# Mutating a nanobody against an ArsR-type protein

The target is an HTH arsR-type domain-containing protein from Actinomycetes.

Target sequence: MNSEELLALLSAVGHAQRLRVIGELADGRLYVSELARRLGMSRPLLYMHLDRLEKAGLVVGRLELSEDGKALKYFELAPFELKLNVATVLAALQEDRSGAAPSEETGDVGGAVEPPSAKGPNDPRGTRT

Starting nanobody, numbered sequentially along the chain: QVQLVESGGGSVQAGGSLRLSCAASGNTDSIEIMGWFRQAPGKEREGVAALLTDSGSTYYADSVKGRFTVSLDNAKNTVYLQMNSLKPEDTALYYCAAALYIGAVPPGKGDGMNYWGQGTQVTVSA

Predicted structure:
Amino acid sequence: MNSEELLALLSAVGHAQRLRVIGELADGRLYVSELARRLGMSRPLLYMHLDRLEKAGLVVGRLELSEDGKALKYFELAPFELKLNVATVLAALQEDRSGAAPSEETGDVGGAVEPPSAKGPNDPRGTRT
Amino acid sequence: QVQLVESGGGSVQAGGSLRLSCAASGNTDSIEIMGWFRQAPGKEREGVAALLTDSGSTYYADSVKGRFTVSLDNAKNTVYLQMNSLKPEDTALYYCAAALYIGAVPPGKGDGMNYWGQGTQVTVSA
Repeated sequence: MNSEELLALLSAVGHAQRLRVIGELADGRLYVSELARRLGMSRPLLYMHLDRLEKAGLVVGRLELSEDGKALKYFELAPFELKLNVATVLAALQEDRSGAAPSEETGDVGGAVEPPSAKGPNDPRGTRT
Repeated sequence: QVQLVESGGGSVQAGGSLRLSCAASGNTDSIEIMGWFRQAPGKEREGVAALLTDSGSTYYADSVKGRFTVSLDNAKNTVYLQMNSLKPEDTALYYCAAALYIGAVPPGKGDGMNYWGQGTQVTVSA
């Protein structure tokens, strides 16, 4: 997971109302109407929070036809686990370098490279700090 | 601190249009969500429209979809609500509201808005 993906996850869960949405879905799927009722949340705000959660891969929305033929939408949790520590951050930053476009992967840095970090400061001064 | 000032309310006949404005001032870079809410006499306040400030994505209550449009003018820090095809049921006190990217929202139910405007009256006669 690169840093952009990590930030998307953190942004998705970094709001009290989005945590409450996750909490209501913990015991199973809910229709949007029931989710709104439980949260006391207006539909525009709920749709917005669900959209952020869905784009981060934390919930899945599905359509279902009612007996009278109306489309009803419900949401359920997608499986996820977030482990956050210094190692997670360093791994994400390192993935950014590996995920760079091949032409940016520096091989670019004059063949002098390839420490695990491909950062341009192949600084001959040797950064002591 | 954010301050929100609504304007543009008034009286119209059914089928008419109004445009509400909400000027935001203060620490506006911290705002994630701008929203419009309304409260009719004897009813609870309800959300009408919401806008994400980073993407410009918009979300609407079913009762106003296709008739109302929320938009943002970043240069003026102003959110608009264009209300077309107004109905008597749209009569309410309309509020602008804002929520922060990282705001302290008490545990419990609700829309999670941090700041509210004073409201502007919209009256739609039959």

All structures and binding effects described here are computed, and none has been measured.

## L52I

The binder's L52, in CDR2, packs against M48 and R52 on a target helix. If L52I were the only difference from the starting design, would predicted binding remain the same?

No, it would decrease sharply, so L52 stays. The mutant has no reliable pose from which to read contacts. Isoleucine is as large and as hydrophobic as leucine but branches closer to the backbone, which suggests that shape matters here.

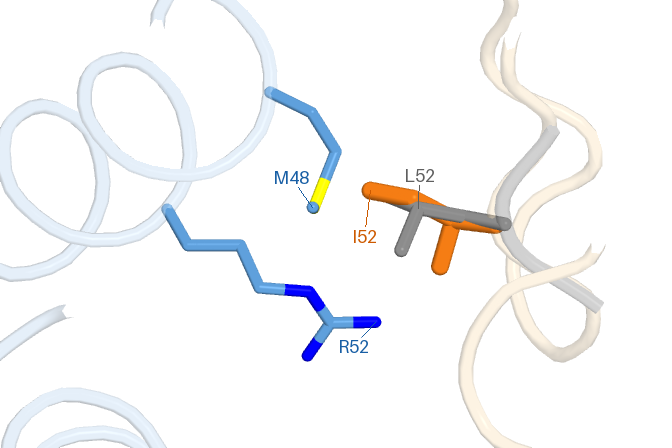
L52I with target M48 and R52, showing the old side chain in gray, the new one in orange and target residues in blue. Only one of the repeated predictions is pictured each time, with dashes for its possible hydrogen bonds; only those that persist from model to model count as bonds in the text.

## P107Q

The binder's P107, in CDR3, only grazes target R20. If P107Q were made, would you expect a stronger or weaker binder?

Neither; predicted binding is comparable to before, and the mutation is not kept. Glutamine brushes R20 just as lightly. The position probably lies at the rim of the interface, where a flexible polar side chain can replace the proline ring without much effect.

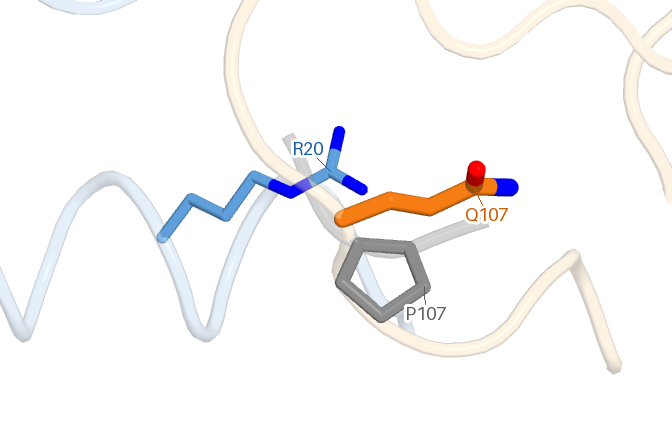
P107Q with target R20.

## Y101H+P107W

In the binder's CDR3, Y101 lightly touches target G14, and P107 lightly touches target R20. True or false: Y101H+P107W would cost the binder some of its predicted binding.

True, a great deal is lost, and both mutations are dropped. No convincing complex emerges. Tryptophan may be too bulky where glutamine was tolerated, but histidine replaces tyrosine in the same mutant, so neither can be blamed alone.

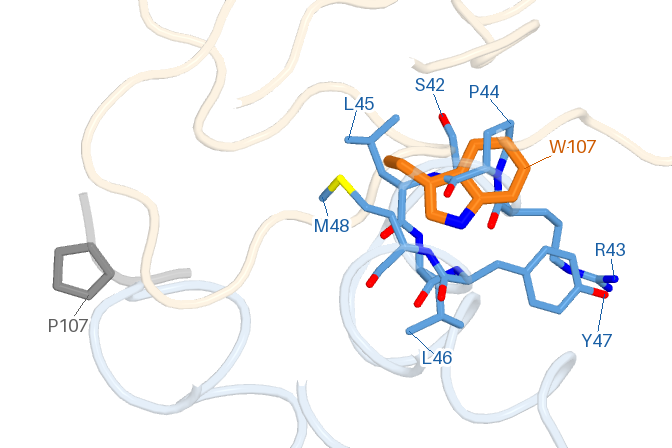
P107W, laid onto the earlier design's pose, with target residues S42 through M48.

## G110H

The backbone of the binder's G110, in CDR3, hydrogen-bonds to target Q17 and to the backbone of target L39. Is G110H predicted to be deleterious to binding?

Yes, deleterious, so glycine remains. H110 makes only slight contact with Q17, and the hydrogen bonds are gone. Its neighbors in the binder suffer too: G108 loses its backbone hydrogen bond to target R20, K109 its packing against L39, and D111 its packing against L45. Having no side chain probably lets glycine bring this stretch of loop close to the target.

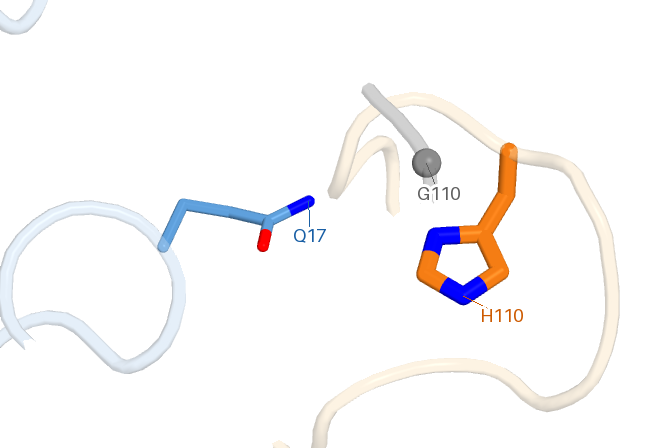
G110H with target Q17, the old binder laid onto the new pose.

## L52V

The binder's L52 rests against target M48 and R52. Does L52V hurt predicted binding?

Yes, it hurts badly, and leucine is retained. The model cannot place this mutant with confidence. Valine is shorter than leucine and, like isoleucine, branches at its first side-chain carbon. Together, the two results suggest that being hydrophobic is not enough, and that leucine's more distant branch suits this surface.

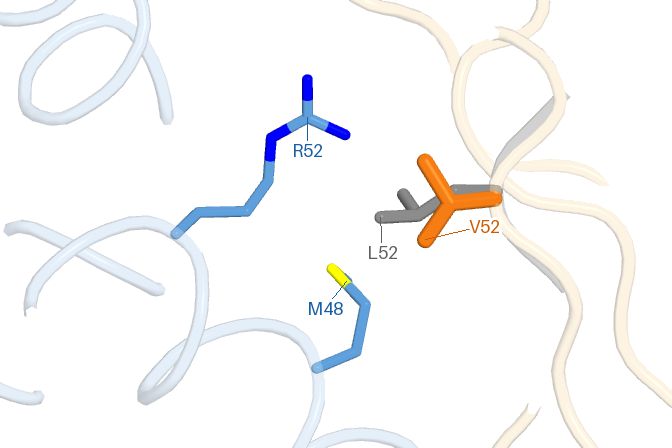
L52V with target M48 and R52.

## A50L+D111R

The binder's A50, in CDR2, packs against target P44 and L45. Its D111, in CDR3, hydrogen-bonds to target S42, including the backbone, and packs against S42 and L45. If A50L+D111R were the only difference from the best design so far, would predicted binding remain the same?

No, it would fall steeply, and the pair is discarded. There is no dependable pose. Both mutations add bulk near L45, and D111R also reverses a charge beside an arginine-rich surface. Either could be responsible.

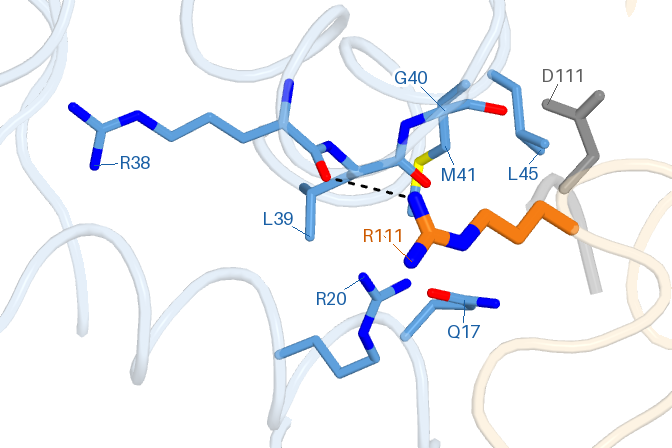
D111R with target Q17, R20, R38, L39, G40, M41 and L45.

## D111H

The binder's D111 hydrogen-bonds to S42, in a target loop, and lies against L45 in the following helix. If D111H were made alone, would you expect a stronger or weaker binder?

Much weaker, by prediction, so it is not adopted. The mutant finds no well-defined position on the target. Histidine replaces a compact carboxylate with a larger ring, which may not fit the space beside S42 or maintain the hydrogen bonds of this pose.

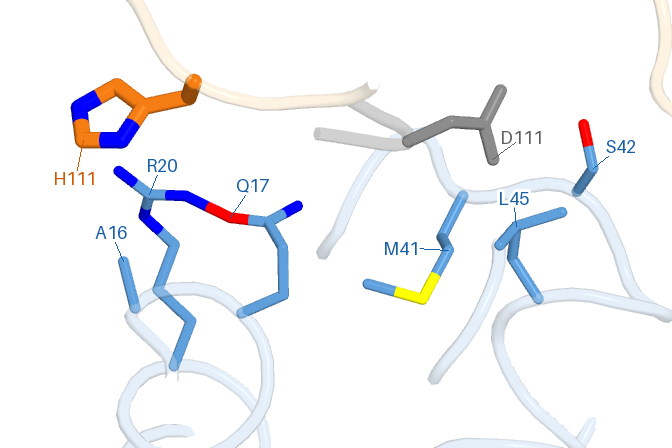
D111H, laid onto the earlier design's pose, with target A16, Q17, R20, M41, S42 and L45.

## I33K

The binder's I33, in CDR1, packs against target L45 and M48. True or false: I33K would cost the binder some of its predicted binding.

True, and the loss is large, so I33 stays. No trustworthy pose is found. L45 and M48 form a hydrophobic patch on one face of a helix, and burying a charged lysine there would probably be costly.

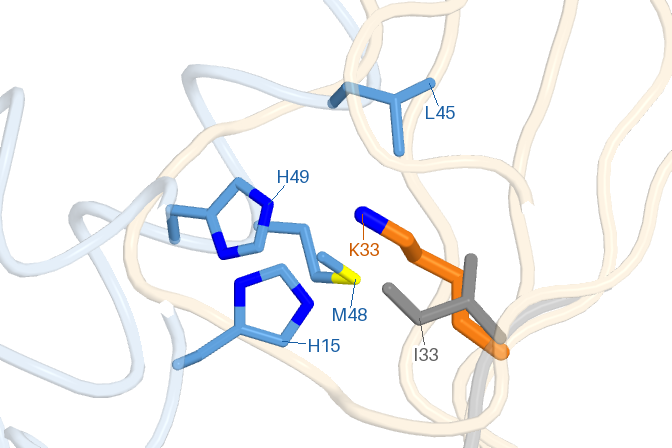
I33K, laid onto the earlier design's pose, with target H15, L45, M48 and H49.

## P106W

The binder's P106, in CDR3, hydrogen-bonds through its backbone to target R20. Is P106W predicted to be deleterious to binding?

Yes, severely, and proline is kept. The arrangement of the complex becomes uncertain. Tryptophan could in principle make the same backbone bond, so the likelier problem is its bulk, or the loss of the ring that restrains the loop's shape.

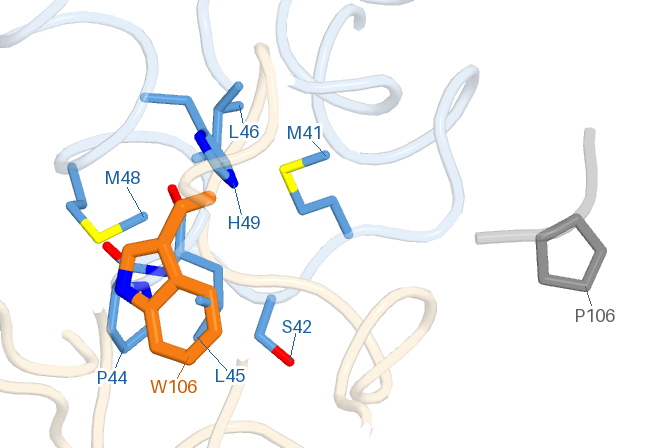
P106W, laid onto the earlier design's pose, with target M41, S42, P44, L45, L46, M48 and H49.

## Y59H+G110Y

The binder's Y59, in CDR2, packs against target P44, Y47, M48 and D51 and hydrogen-bonds to D51. Its G110 makes backbone hydrogen bonds to target Q17 and L39. Does Y59H+G110Y hurt predicted binding?

Yes, it hurts, and neither mutation is carried forward. H59 keeps P44, Y47 and M48 but no longer reaches D51, while Y110 has no consistent target contact. The pose shifts: binder E32 gains packing against R52, A50 trades L45 for M48, and framework residues G47 and A61 lose their contacts with S42 and P44, respectively. The result fits a preference for glycine at 110, though the shorter ring at 59 may contribute.

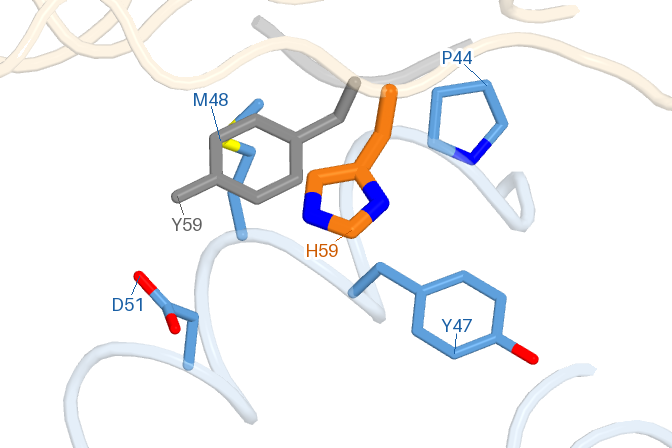
Y59H with target P44, Y47, M48 and D51.

## Y101L+G112A

In the binder's CDR3, Y101 grazes target G14 and G112 grazes target Q17. If Y101L+G112A were the only difference from the best design so far, would predicted binding remain the same?

No, it would decrease, so both are set aside. L101 brushes G14 and H15, and A112 makes no lasting contact. Binder A50 loses its packing against target L45, G108 its hydrogen bond to R20, and K109 its packing against L39. These wider losses suggest a disturbed loop, without showing which mutation disturbs it.

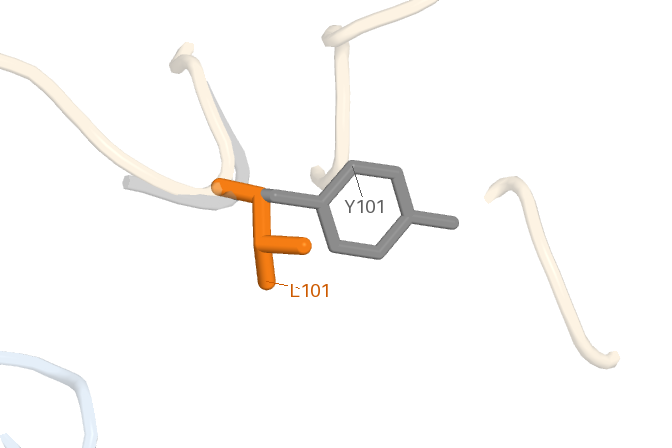
Y101L, with no target residue close enough to be drawn.

## A99V

The binder's A99, in CDR3, has no consistent contact with the target. If A99V were made, would you expect a stronger or weaker binder?

Stronger, by prediction, and this mutant becomes the best design so far. V99 packs against H15 in a target loop, and neighboring binder L100 gains a backbone hydrogen bond to H15. The pose shifts, with binder E32 now packing against R52 and A50 moving from L45 to M48. Framework F37 loses its packing against L45, and G47 its hydrogen bond to S42. Valine's extra methyl groups probably bridge a gap that alanine leaves open, gaining a hold on H15 that outweighs these losses.

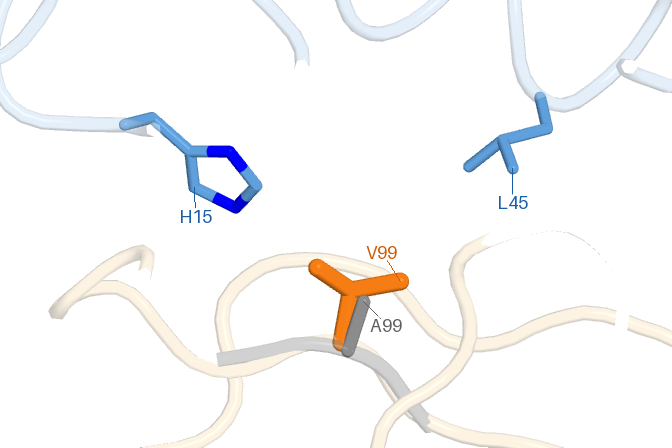
A99V with target H15 and L45, the old binder laid onto the new pose.

## L52D+G103N

In the A99V design, binder L52 packs against target M48 and D51, and G103 in CDR3 forms a backbone-to-backbone hydrogen bond with target A16. True or false: L52D+G103N would cost the binder some of its predicted binding.

True, much of it is lost, and the design keeps A99V alone. The mutant has no credible pose. Aspartate would remove hydrophobic packing and put a negative charge near D51, while asparagine might crowd the approach to A16. Their effects cannot be separated.

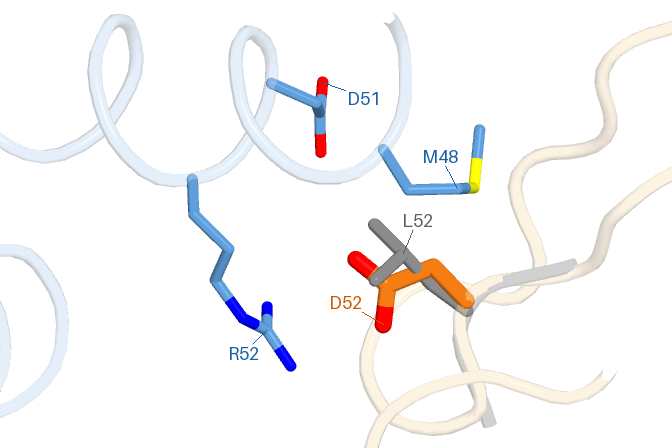
L52D, laid onto the earlier design's pose, with target M48, D51 and R52.

## I102Y

The binder's I102, in CDR3, makes no persistent contact with the target. Is I102Y predicted to be deleterious to binding?

Yes, deleterious, so isoleucine remains. Y102 only skims target G14 and H15, and no contact is lost elsewhere. The contacts do not explain the decline.

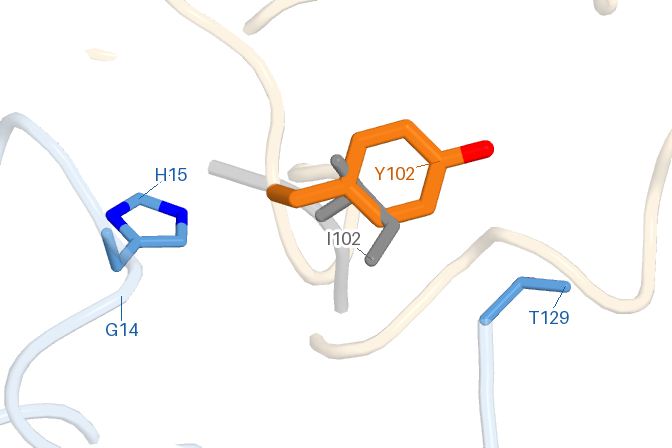
I102Y with target G14, H15 and T129.

## Y101R

The binder's Y101 now lightly touches target G14, H15 and R52. Does Y101R hurt predicted binding?

No, binding is essentially unchanged in the model, and tyrosine is kept. R101 brings its positive charge close to that of target R52. The position may be exposed enough for water to soften the repulsion, and the tyrosine had little contact to lose.

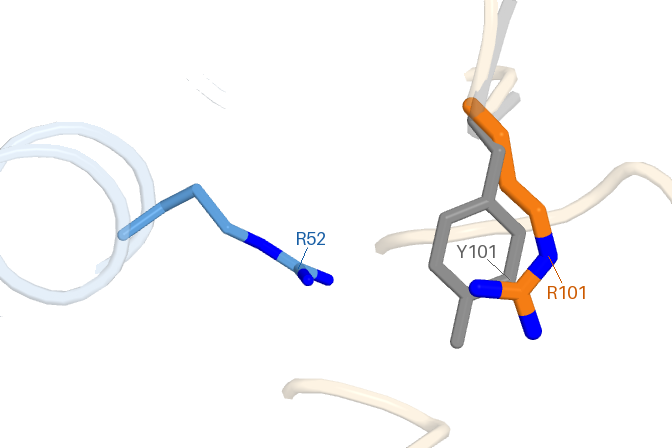
Y101R with target R52.

## T53D+G103H

The binder's T53, in CDR2, has no regular target contact, while the backbone of G103 hydrogen-bonds to that of target A16. If T53D+G103H were the only difference from the best design so far, would predicted binding remain the same?

No, it would drop sharply, and both mutations are rejected. No clear pose emerges. As with G103N, a side chain at 103 may obstruct the approach to A16, but each was tested alongside another mutation, so this remains a suspicion.

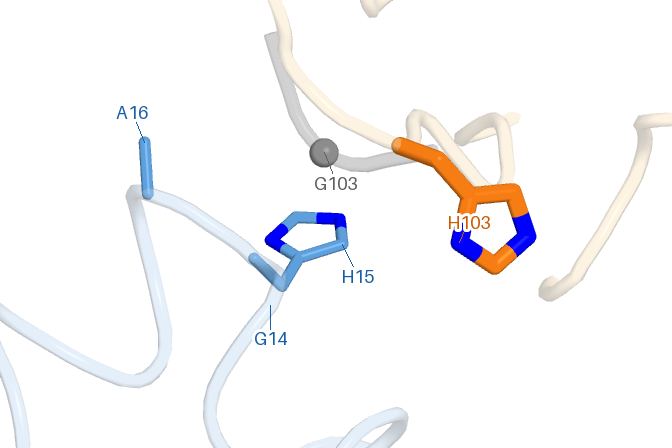
G103H, laid onto the earlier design's pose, with target G14, H15 and A16.

## T58S+D111G

The binder's T58, in CDR2, grazes target M48. In the current pose, its D111 only brushes target G40 and L45. If T58S+D111G were made, would you expect a stronger or weaker binder?

Stronger, according to the prediction, and both mutations join A99V. S58 still grazes M48, and G111 lightly touches G40, M41 and L45. Binder L52 regains packing against R52, while G103 loses its hydrogen bond to A16. D111 had already lost its bonds to S42, so removing its side chain may cost little and let the loop settle. That would fit the poor results with larger histidine and arginine in the earlier pose, but neither T58S nor D111G is tested alone.

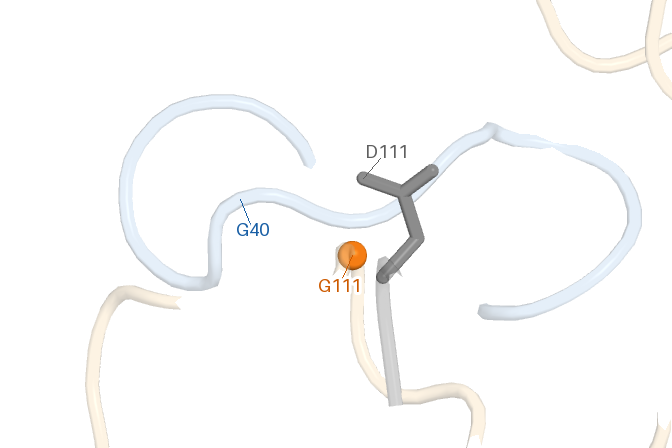
D111G with target G40.

## The final design

The best design overall carries T58S+A99V+D111G. It is predicted to bind far better than the starting nanobody, with moderate confidence in the modelled interface.

Final sequence: QVQLVESGGGSVQAGGSLRLSCAASGNTDSIEIMGWFRQAPGKEREGVAALLTDSGSSYYADSVKGRFTVSLDNAKNTVYLQMNSLKPEDTALYYCAAVLYIGAVPPGKGGGMNYWGQGTQVTVSA

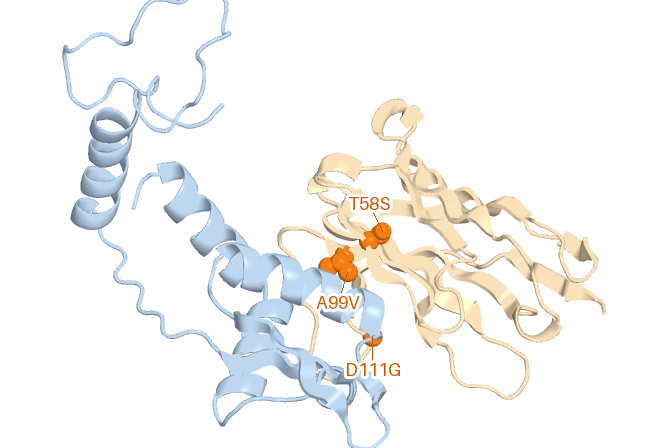
The whole final complex, with the target in pale blue, the binder in pale orange and side chains that differ from the start as orange spheres.

## What this target wants from a binder

The predictions favor hydrophobic cover for the target helix bearing P44, L45, Y47 and M48. In the final binder, I33 lies against L45 and M48, the small A50 against P44 and M48, the aromatic Y59 against P44 and Y47, and M113 against L45. L52 spans M48, D51 and R52, and framework F37 rests on nearby S42.

Acidic side chains complement the target's arginines: binder E32 forms salt bridges with R18 and R52, and D54 with R52, though neither was mutated. Valine at binder position 99 is favored over alanine, probably by helping to engage target H15, to which the L100 backbone hydrogen-bonds. Serine at 58 and glycine at 111 are favored as a pair.

The predictions argue against isoleucine or valine at binder position 52, lysine at 33, tyrosine at 102, tryptophan at 106, and bulky side chains at 110 or 111. Glycine at 103 looks worth keeping, on less direct evidence. Arginine at 101 and glutamine at 107 are tolerated but bring no expected gain.